# A nanobody against 5-carboxymethyl-2-hydroxymuconate isomerase

The starting design is a 120-residue nanobody that lies along a helix and the following loop of its target, 5-carboxymethyl-2-hydroxymuconate isomerase from Betaproteobacteria. Every structure and outcome here is a computed prediction, with nothing measured in a laboratory.

Target sequence: MPHLSLEYTQNLNGFDAAKALRGLGQAMFDSGLFGESDIKSRAQCLATYLIGTTDTDTAFAHVQVSLLSGRSDEQKKRLGAQLIAALQATLPAGHGPVQLTVDVRDMDRDCYAKQVLPA

Starting nanobody: QVQLVESGGGMVQPGGSLRLSCAASGFTSDDRLMSWVRRAPGKGPEWVSTIVIFIGYTSYADSVKGRFTISRDNAKNTLYLQMNSLKPEDTALYYCATADLGSESGPYHWGQGTQVTVSS

The predicted pose of the binder on its target:
């Protein structure tokens, strides 16, 4: 079951994290790899950040996706491309310099546990 | 060596149209995304549009949706941006950019840009 984490720097003024998670979630669903209700996402605004050793002016946003093992490298590469494009589309007007990254990682299918407690 | 050369900029009146071109060389674009980014006077870079080559996916900044169209001619390795209904706020230096997907170097390559000026 996929988990998506978005981290972004607070100097990314006007960034709407809720809108971003909806756009990223839609890209996850459109990939065809996941059931919609299985996609779980969260975002965190970073108050302390640095690029390199001195750059506090450039923003960054990083998406990490953890998914169950068994997808091919090509499927994961295509998912990463969809997520970068979706993340770009969430940038606010006048966003300025920003670095965007996506990492797609396997979780061990044999070690993943899930429980659903229905209404 | 990756090279990107933008062209097609110029001066137009509000409501006018331009088509920007980005001639790309030094790579095949099968596994790439390509983007248009602009820099208005006194402002930082602003993402405009992206195409993900291998799936044909396109996306646009809200400020240009319905007015701009990104496209690519794979045979000519050329990226286009058709800009219609231009507004003074579209005045900027327009760059095309690309990066390899899955590359550890992750280099974004940028051209020198082409100037678009929208004024009466």
């Amino acid at each position: 079951m996929p988990h998506l984490s978005l981290e972004y720097t607070q100097n990314l003024n006007g960034f709407d994290a809720a809108k971003a998670l909806r756009g990223l979630g839609q890209a996850m669903f459109d990939s065809g790899l996941f059931g919609e209700s299985d996609i779980k996402s969260r975002a965190q605004c970073l108050a302390t950040y640095l690029i390199g050793t001195t750059d506090t002016d450039t923003a960054f946003a990083h998406v990490q996706v953890s998914l169950l093992s068994g997808r091919s490298d090509e499927q994961k590469k295509r998912l990463g491309a969809q997520l970068i494009a979706a993340l770009q589309a969430t940038l606010p007007a006048g966003h300025g310099p920003v670095q965007l990254t996506v990492d797609v990682r396997d979780m061990d299918r044999d070690c993943y546990a899930k429980q659903v407690l229905p209404a | 060596q990756v090279q990107l050369v933008e062209s097609g900029g110029g001066m137009v009146q509000p409501g006018g149209s331009l088509r920007l071109s980005c001639a790309a060389s030094g790579f095949t674009s099968d596994d790439r995304l390509m983007s248009w980014v602009r820099r208005a006077p006194g402002k930082g870079p602003e993402w405009v549009s992206t195409i993900v080559i291998f799936i044909g996916y396109t996306s646009y900044a809200d400020s240009v949706k319905g007015r701009f169209t990104i496209s690519r001619d794979n045979a000519k390795n050329t990226l286009y941006l058709q800009m219609n209904s231009l507004k003074p706020e579209d005045t900027a230096l327009y760059y095309c950019a690309t990066a390899d997907l899955g590359s550890e170097s992750g280099p974004y390559h940028w051209g020198q840009g082409t100037q678009v000026t929208v004024s009466s």

Numbering runs sequentially along each chain and follows no antibody scheme. The nanobody's CDR loops set Leu33, Phe54, Ile55, Tyr57 and Leu101 against the helix, while Thr50 hydrogen-bonds to target Gln88. In the framework, Pro45 and Trp47 meet the target loop, and Asp62 forms a salt bridge with target Lys19.

Each step mutates the parent, the best nanobody so far.

## Step 1: Leu101→Asn

Leu101 in CDR3 rests on target Ala81. If it becomes asparagine, which way does binding move?

Downward, the prediction says. No reliable pose emerges, perhaps because a polar amide is a poor partner for alanine's methyl group.

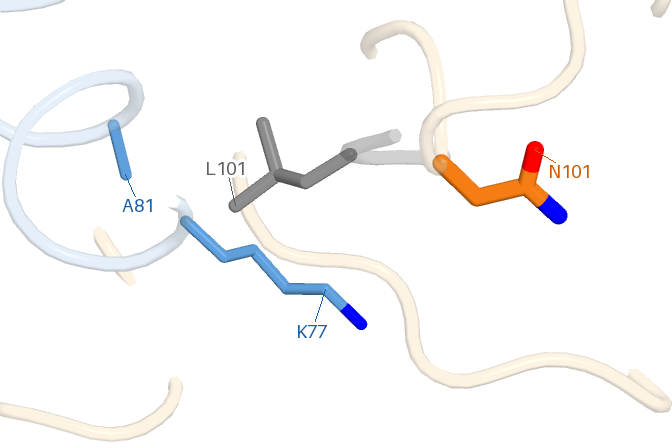
Leu101→Asn is overlaid on the parent's pose near target Lys77 and Ala81, with the old side chain gray, the new one orange and target residues blue. Each close-up shows one of several predicted models, with close polar atoms joined by dashes; the discussion ignores those that don't recur across predictions.

## Step 2: Tyr57→Val

Tyr57 in CDR2 covers target Ala85. How does valine change binding?

It erodes predicted binding and leaves the nanobody's placement uncertain. Valine is probably too short to cover the same surface.

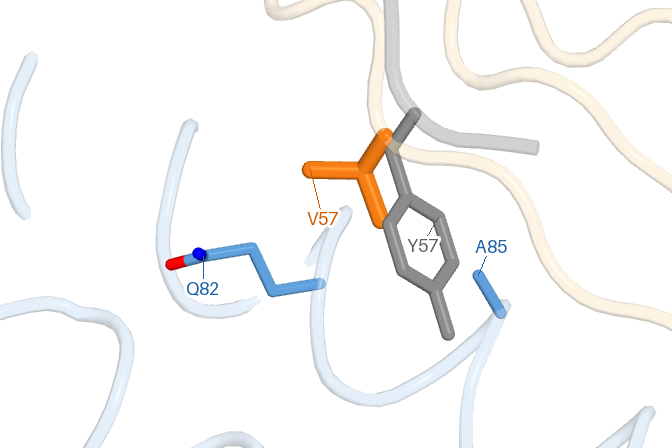
Tyr57→Val is shown with target Gln82 and Ala85.

## Step 3: Thr50→His

Thr50 in CDR2 hydrogen-bonds to target Gln88. Is histidine a good idea or a bad one?

A bad one, as modelled binding drops. No dependable complex forms, and the ring may be too bulky for threonine's space.

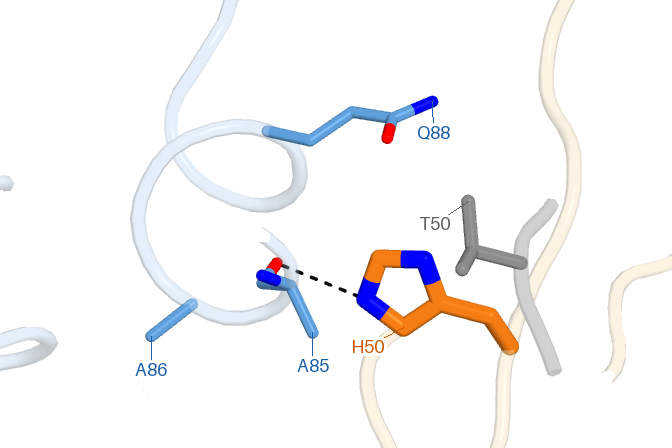
Thr50→His appears beside target Ala85, Ala86 and Gln88.

## Step 4: Ser35→His

Ser35 in CDR1 grazes target Gln88. Would you regret ordering histidine here?

Probably, since predicted binding worsens. With no trustworthy pose, crowding near Gln88 is only a guess.

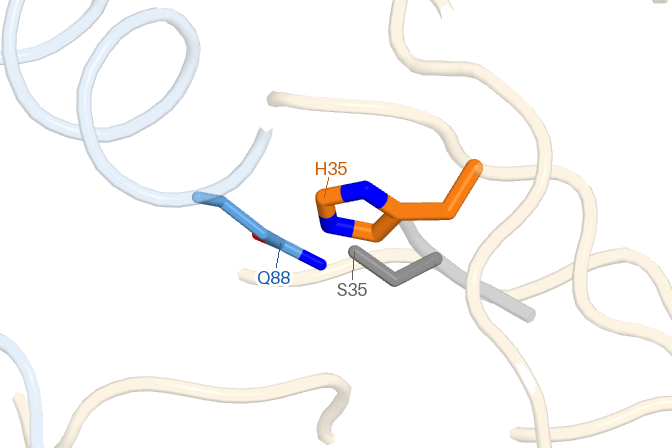
Ser35→His is drawn with target Gln88.

## Step 5: Tyr57→Phe

Suppose Tyr57, lying over target Ala85, becomes phenylalanine. Where does binding go?

Downward, by the computed result, and the pose is unsettled. The ring survives, so the hydroxyl seems to matter, though the parent's contacts do not show why.

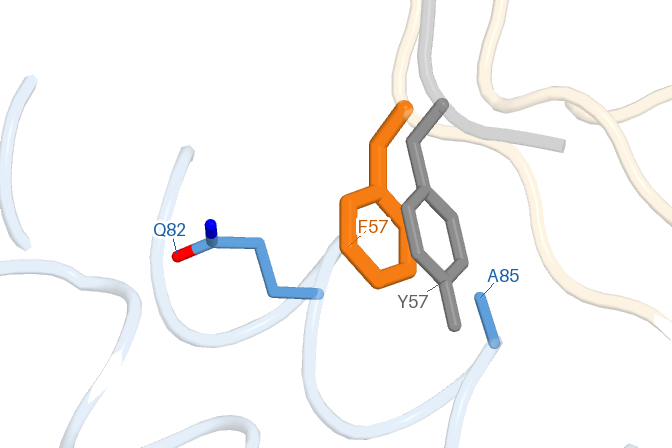
Tyr57→Phe appears with target Gln82 and Ala85.

## Step 6: Tyr108→Leu

Tyr108 in CDR3 only brushes target Leu100. What does leucine do to binding?

It weakens predicted binding, with no convincing pose. So faint an original contact does not explain the loss.

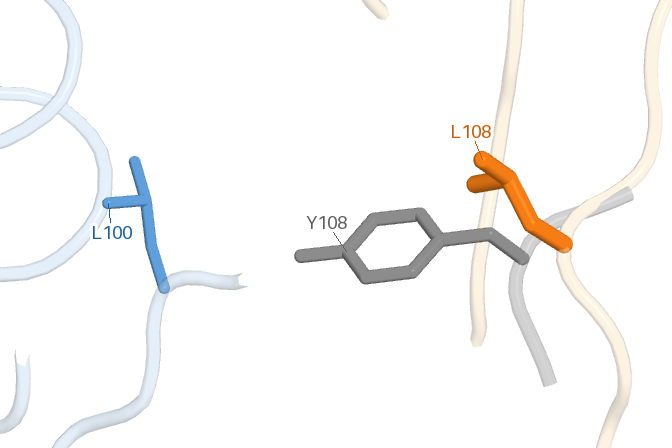
Tyr108→Leu is shown near target Leu100.

## Step 7: Ser35→Tyr/Leu101→Tyr

Ser35 skims target Gln88, and Leu101 sits on target Ala81. Are two tyrosines a good idea?

No, expected binding falls, and the docking is uncertain. Either large ring could crowd the helix, but their effects cannot be separated.

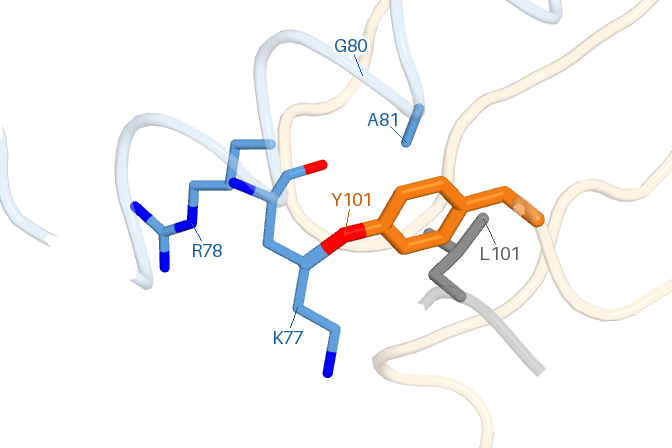
Leu101→Tyr is drawn with target Lys77, Arg78, Gly80 and Ala81.

## Step 8: Ser35→Gly/Phe54→Ile

Ser35 just reaches target Gln88, while Phe54 in CDR2 leans on target Arg78 and Ala81. Is the glycine and isoleucine pair an order to regret?

Probably, for modelled binding worsens and no firm pose results. A looser backbone at 35 or the missing ring at 54 could be responsible.

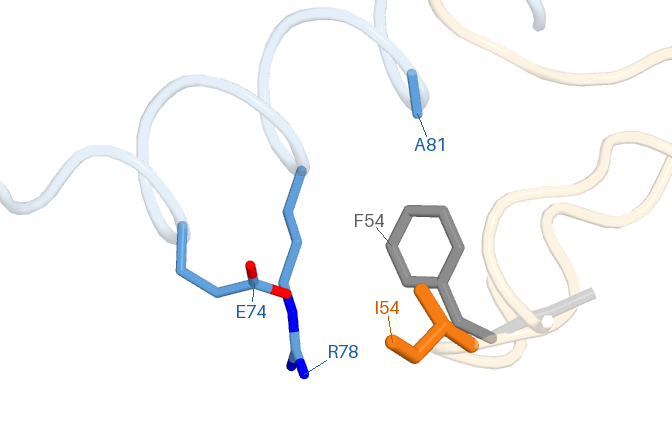
Phe54→Ile appears with target Glu74, Arg78 and Ala81.

## Step 9: Leu33→Lys

Leu33 in CDR1 touches target Ile84. If the parent acquires lysine here, which way does binding shift?

Downward in the prediction, without a reliable pose. Burying a charge against hydrophobic Ile84 is likely to be costly.

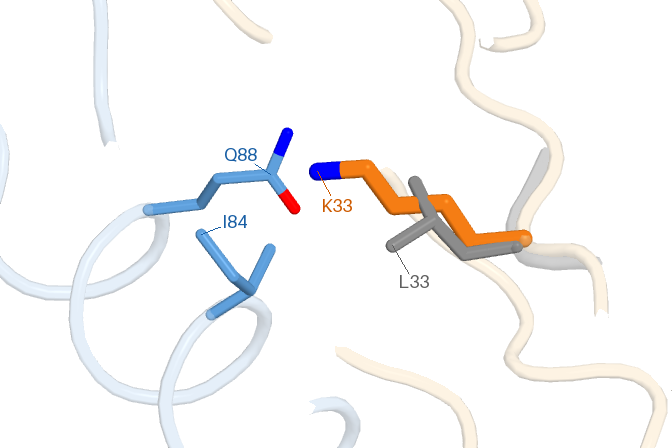
Leu33→Lys is overlaid on the parent's pose beside target Ile84 and Gln88.

## Step 10: Asp31→Glu/Leu33→Tyr

Asp31 in CDR1 lies near the like-charged target Glu74, and Leu33 meets target Ile84. How do glutamate and tyrosine affect binding?

Together they erode computed binding, leaving the placement in doubt. Tyrosine may be too large for leucine's site, though neither mutation is tested alone.

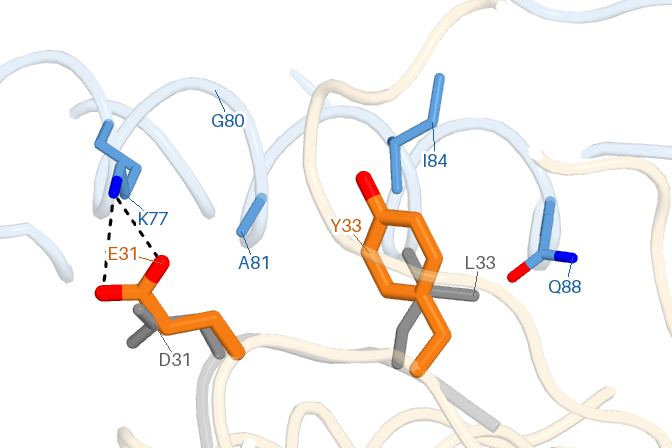
Asp31→Glu/Leu33→Tyr is shown with target Lys77, Gly80, Ala81, Ile84 and Gln88.

## Step 11: Ile55→Asp

Ile55 in CDR2 presses against target Gln82. Is aspartate a good idea or a bad one?

A good one: predicted affinity rises, and this variant becomes the parent. Asp55 hydrogen-bonds to Gln82, whose amide probably suits a carboxylate better than a hydrocarbon. Elsewhere, Thr50 settles against target Ala85 and Ser59 hydrogen-bonds to that alanine's backbone, while Phe54 loses contact with target Ala81.

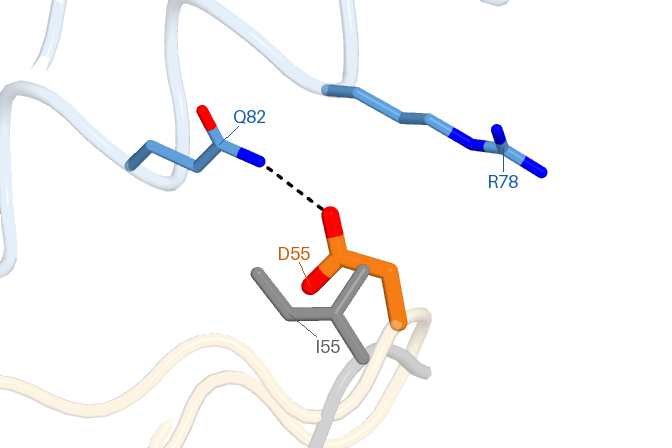
Ile55→Asp appears beside target Arg78 and Gln82.

## Step 12: Phe54→Tyr/Tyr108→Gln

In this parent, Phe54 lies against target Glu74 and Arg78, and Tyr108 hydrogen-bonds to target Gln88. Would you regret ordering tyrosine at 54 and glutamine at 108?

Not really, as predicted binding is about the same, and the parent stays. Tyr54 touches Arg78 and target Gln82, hydrogen-bonding to the latter. Gln108 has no lasting contact, and Ser59 loses its bond to target Ala85, so gains and losses may cancel.

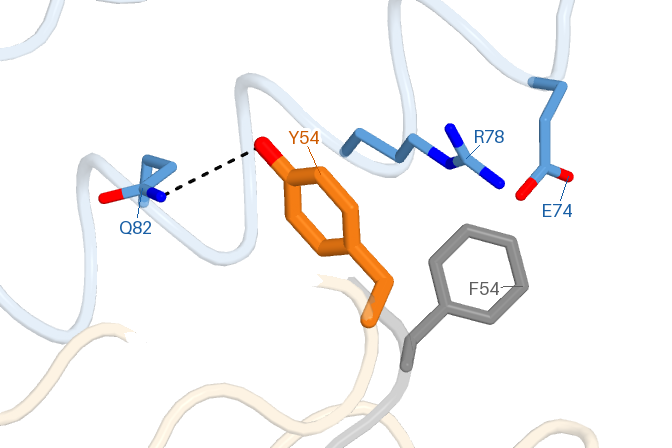
Phe54→Tyr is drawn with target Glu74, Arg78 and Gln82.

## Step 13: Leu33→Val/Phe54→Gly

Leu33 contacts target Ile84, and Phe54 covers target Glu74 and Arg78. If they shrink to valine and glycine, where does binding head?

Steeply downward, according to the prediction. No credible pose remains, plausibly because too much packing surface is removed, although each mutation's share is unknown.

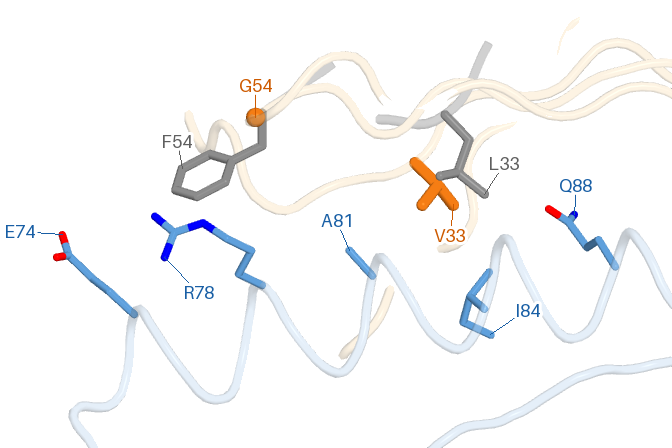
Leu33→Val/Phe54→Gly appears with target Glu74, Arg78, Ala81, Ile84 and Gln88.

## Step 14: Thr50→Leu

Thr50 now nestles against target Ala85. How does leucine alter binding?

It severely erodes modelled binding, and the pose becomes unreliable. As with histidine, a larger side chain lacking the hydroxyl seems a poor fit this close to the helix.

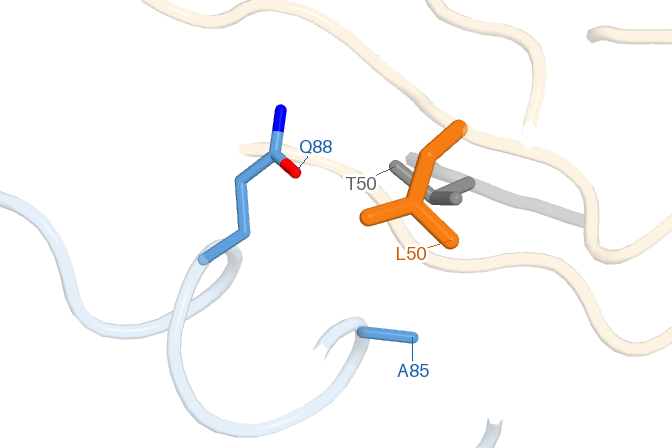
Thr50→Leu is shown with target Ala85 and Gln88.

## Step 15: Asp31→Glu/Pro107→Ile

Asp31 now forms a salt bridge with target Lys77, while Pro107 in CDR3 has no stable target contact. Are glutamate and isoleucine a good idea?

Yes, computed affinity rises, and both are carried forward. Glu31 keeps the salt bridge, and Ile107 finds no steady partner. Longer reach at 31 or a reshaped CDR3 might help, but neither mutation can be credited alone.

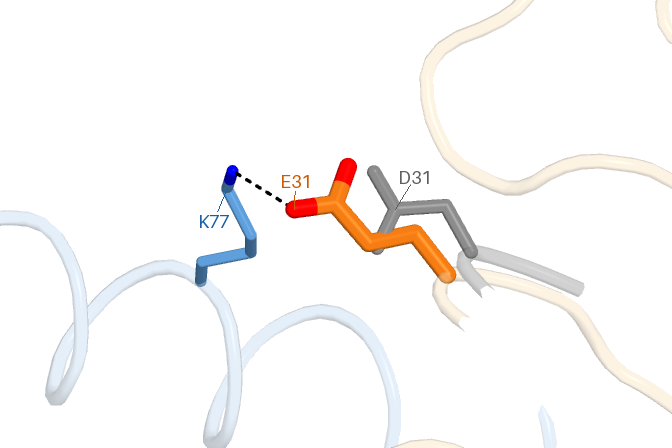
Asp31→Glu is drawn with target Lys77.

## Step 16: Asp55→Ile/Ala99→Gln

Asp55 hydrogen-bonds to target Gln82, and Ala99 in CDR3 makes no consistent contact. Would you regret ordering isoleucine and glutamine?

Probably, because predicted binding worsens, and the parent is kept. Ile55 touches target Arg78 and Gln82 without the hydrogen bond, and Gln99 gains no regular partner. Trp47 trades its hold on target His95 for contact with target Ala89, and Thr50 leaves target Ala85. This fits the preference for Asp55 in step 11, though Gln99 may contribute.

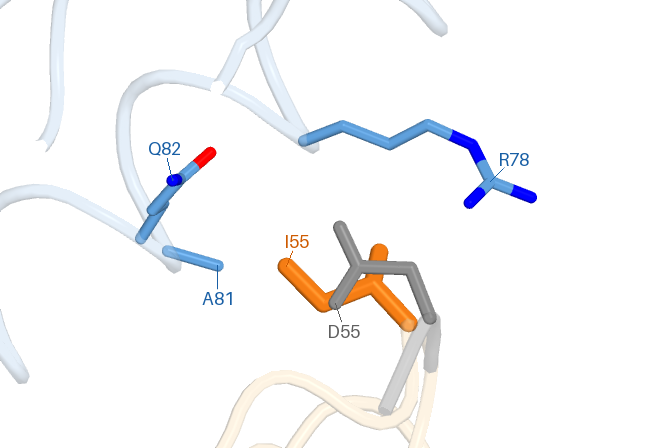
Asp55→Ile appears with target Arg78, Ala81 and Gln82.

## Step 17: Gly102→Ser

Gly102 in CDR3 has no persistent contact with the target. If it becomes serine, which way does binding move?

Upward, the prediction says, making this the new parent. Ser102 has no steady partner either, so contacts do not explain the gain. Replacing flexible glycine may stiffen the loop.

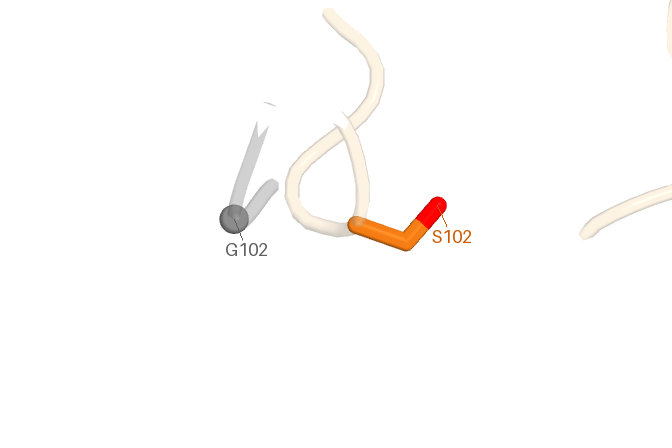
Gly102→Ser is shown with no target residue close enough to draw.

## Step 18: Leu33→Met/Tyr57→Val

Leu33 now lightly touches target Ala81, Ile84 and Gln88, while Tyr57 spans target Ala27, Gln82 and Ala85. What do methionine and valine do to binding?

They sharply reduce predicted binding, and no dependable pose survives. Valine is the likelier cause, given step 2 and the broad surface tyrosine covers, but methionine may add to the loss.

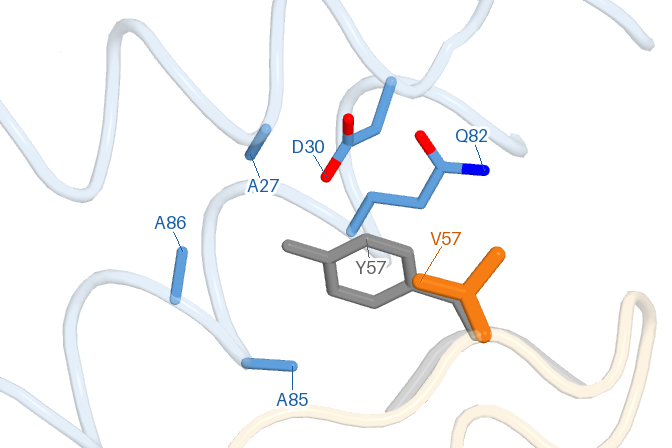
Tyr57→Val is overlaid on the parent's pose near target Ala27, Asp30, Gln82, Ala85 and Ala86.

## The resulting design

The best design is the parent from step 17, carrying Asp31→Glu/Ile55→Asp/Gly102→Ser/Pro107→Ile. It is predicted to bind far better than the start, with moderate confidence in its interface.

Final nanobody: QVQLVESGGGMVQPGGSLRLSCAASGFTSDERLMSWVRRAPGKGPEWVSTIVIFDGYTSYADSVKGRFTISRDNAKNTLYLQMNSLKPEDTALYYCATADLSSESGIYHWGQGTQVTVSS

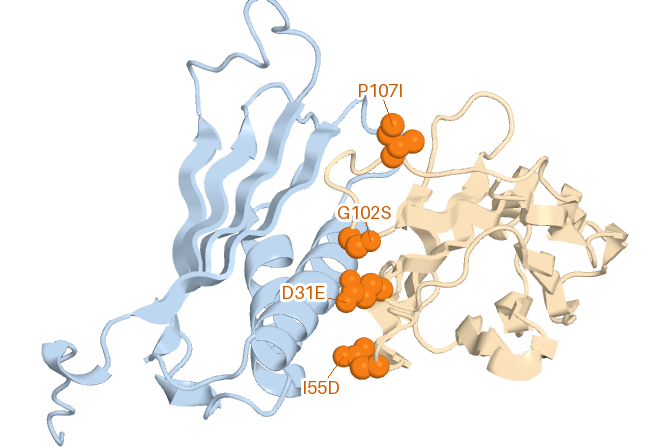
The final complex shows the target in pale blue and the nanobody in pale orange, with mutated side chains as orange spheres.

## What this target wants

The predictions favor a binder that covers the helix's small alanines and pairs with the polar residues around them. Val52 and Leu101 supply aliphatic cover for target Ala81, Tyr57 spreads over target Ala27, Gln82 and Ala85, and an aromatic ring at 54 lies on target Arg78.

Acidic side chains at 31, 55 and 62 meet target Lys77, Gln82 and Lys19 respectively, with the clearest evidence for Asp55. Thr50 and Tyr108 hydrogen-bond to target Gln88, Ser59 reaches the backbone of target Ala85, and framework residues 45 to 47 hold the target loop from Ala93 to His95. In CDR3, Ser102 is favored without a steady contact, as is Ile107 when paired with Glu31.

The predictions disfavor bulk at 35 or 50, lysine at 33, asparagine at 101, leucine at 108, and valine or phenylalanine at 57. Removing the ring at 54 also looks risky, though that evidence comes only from paired mutations.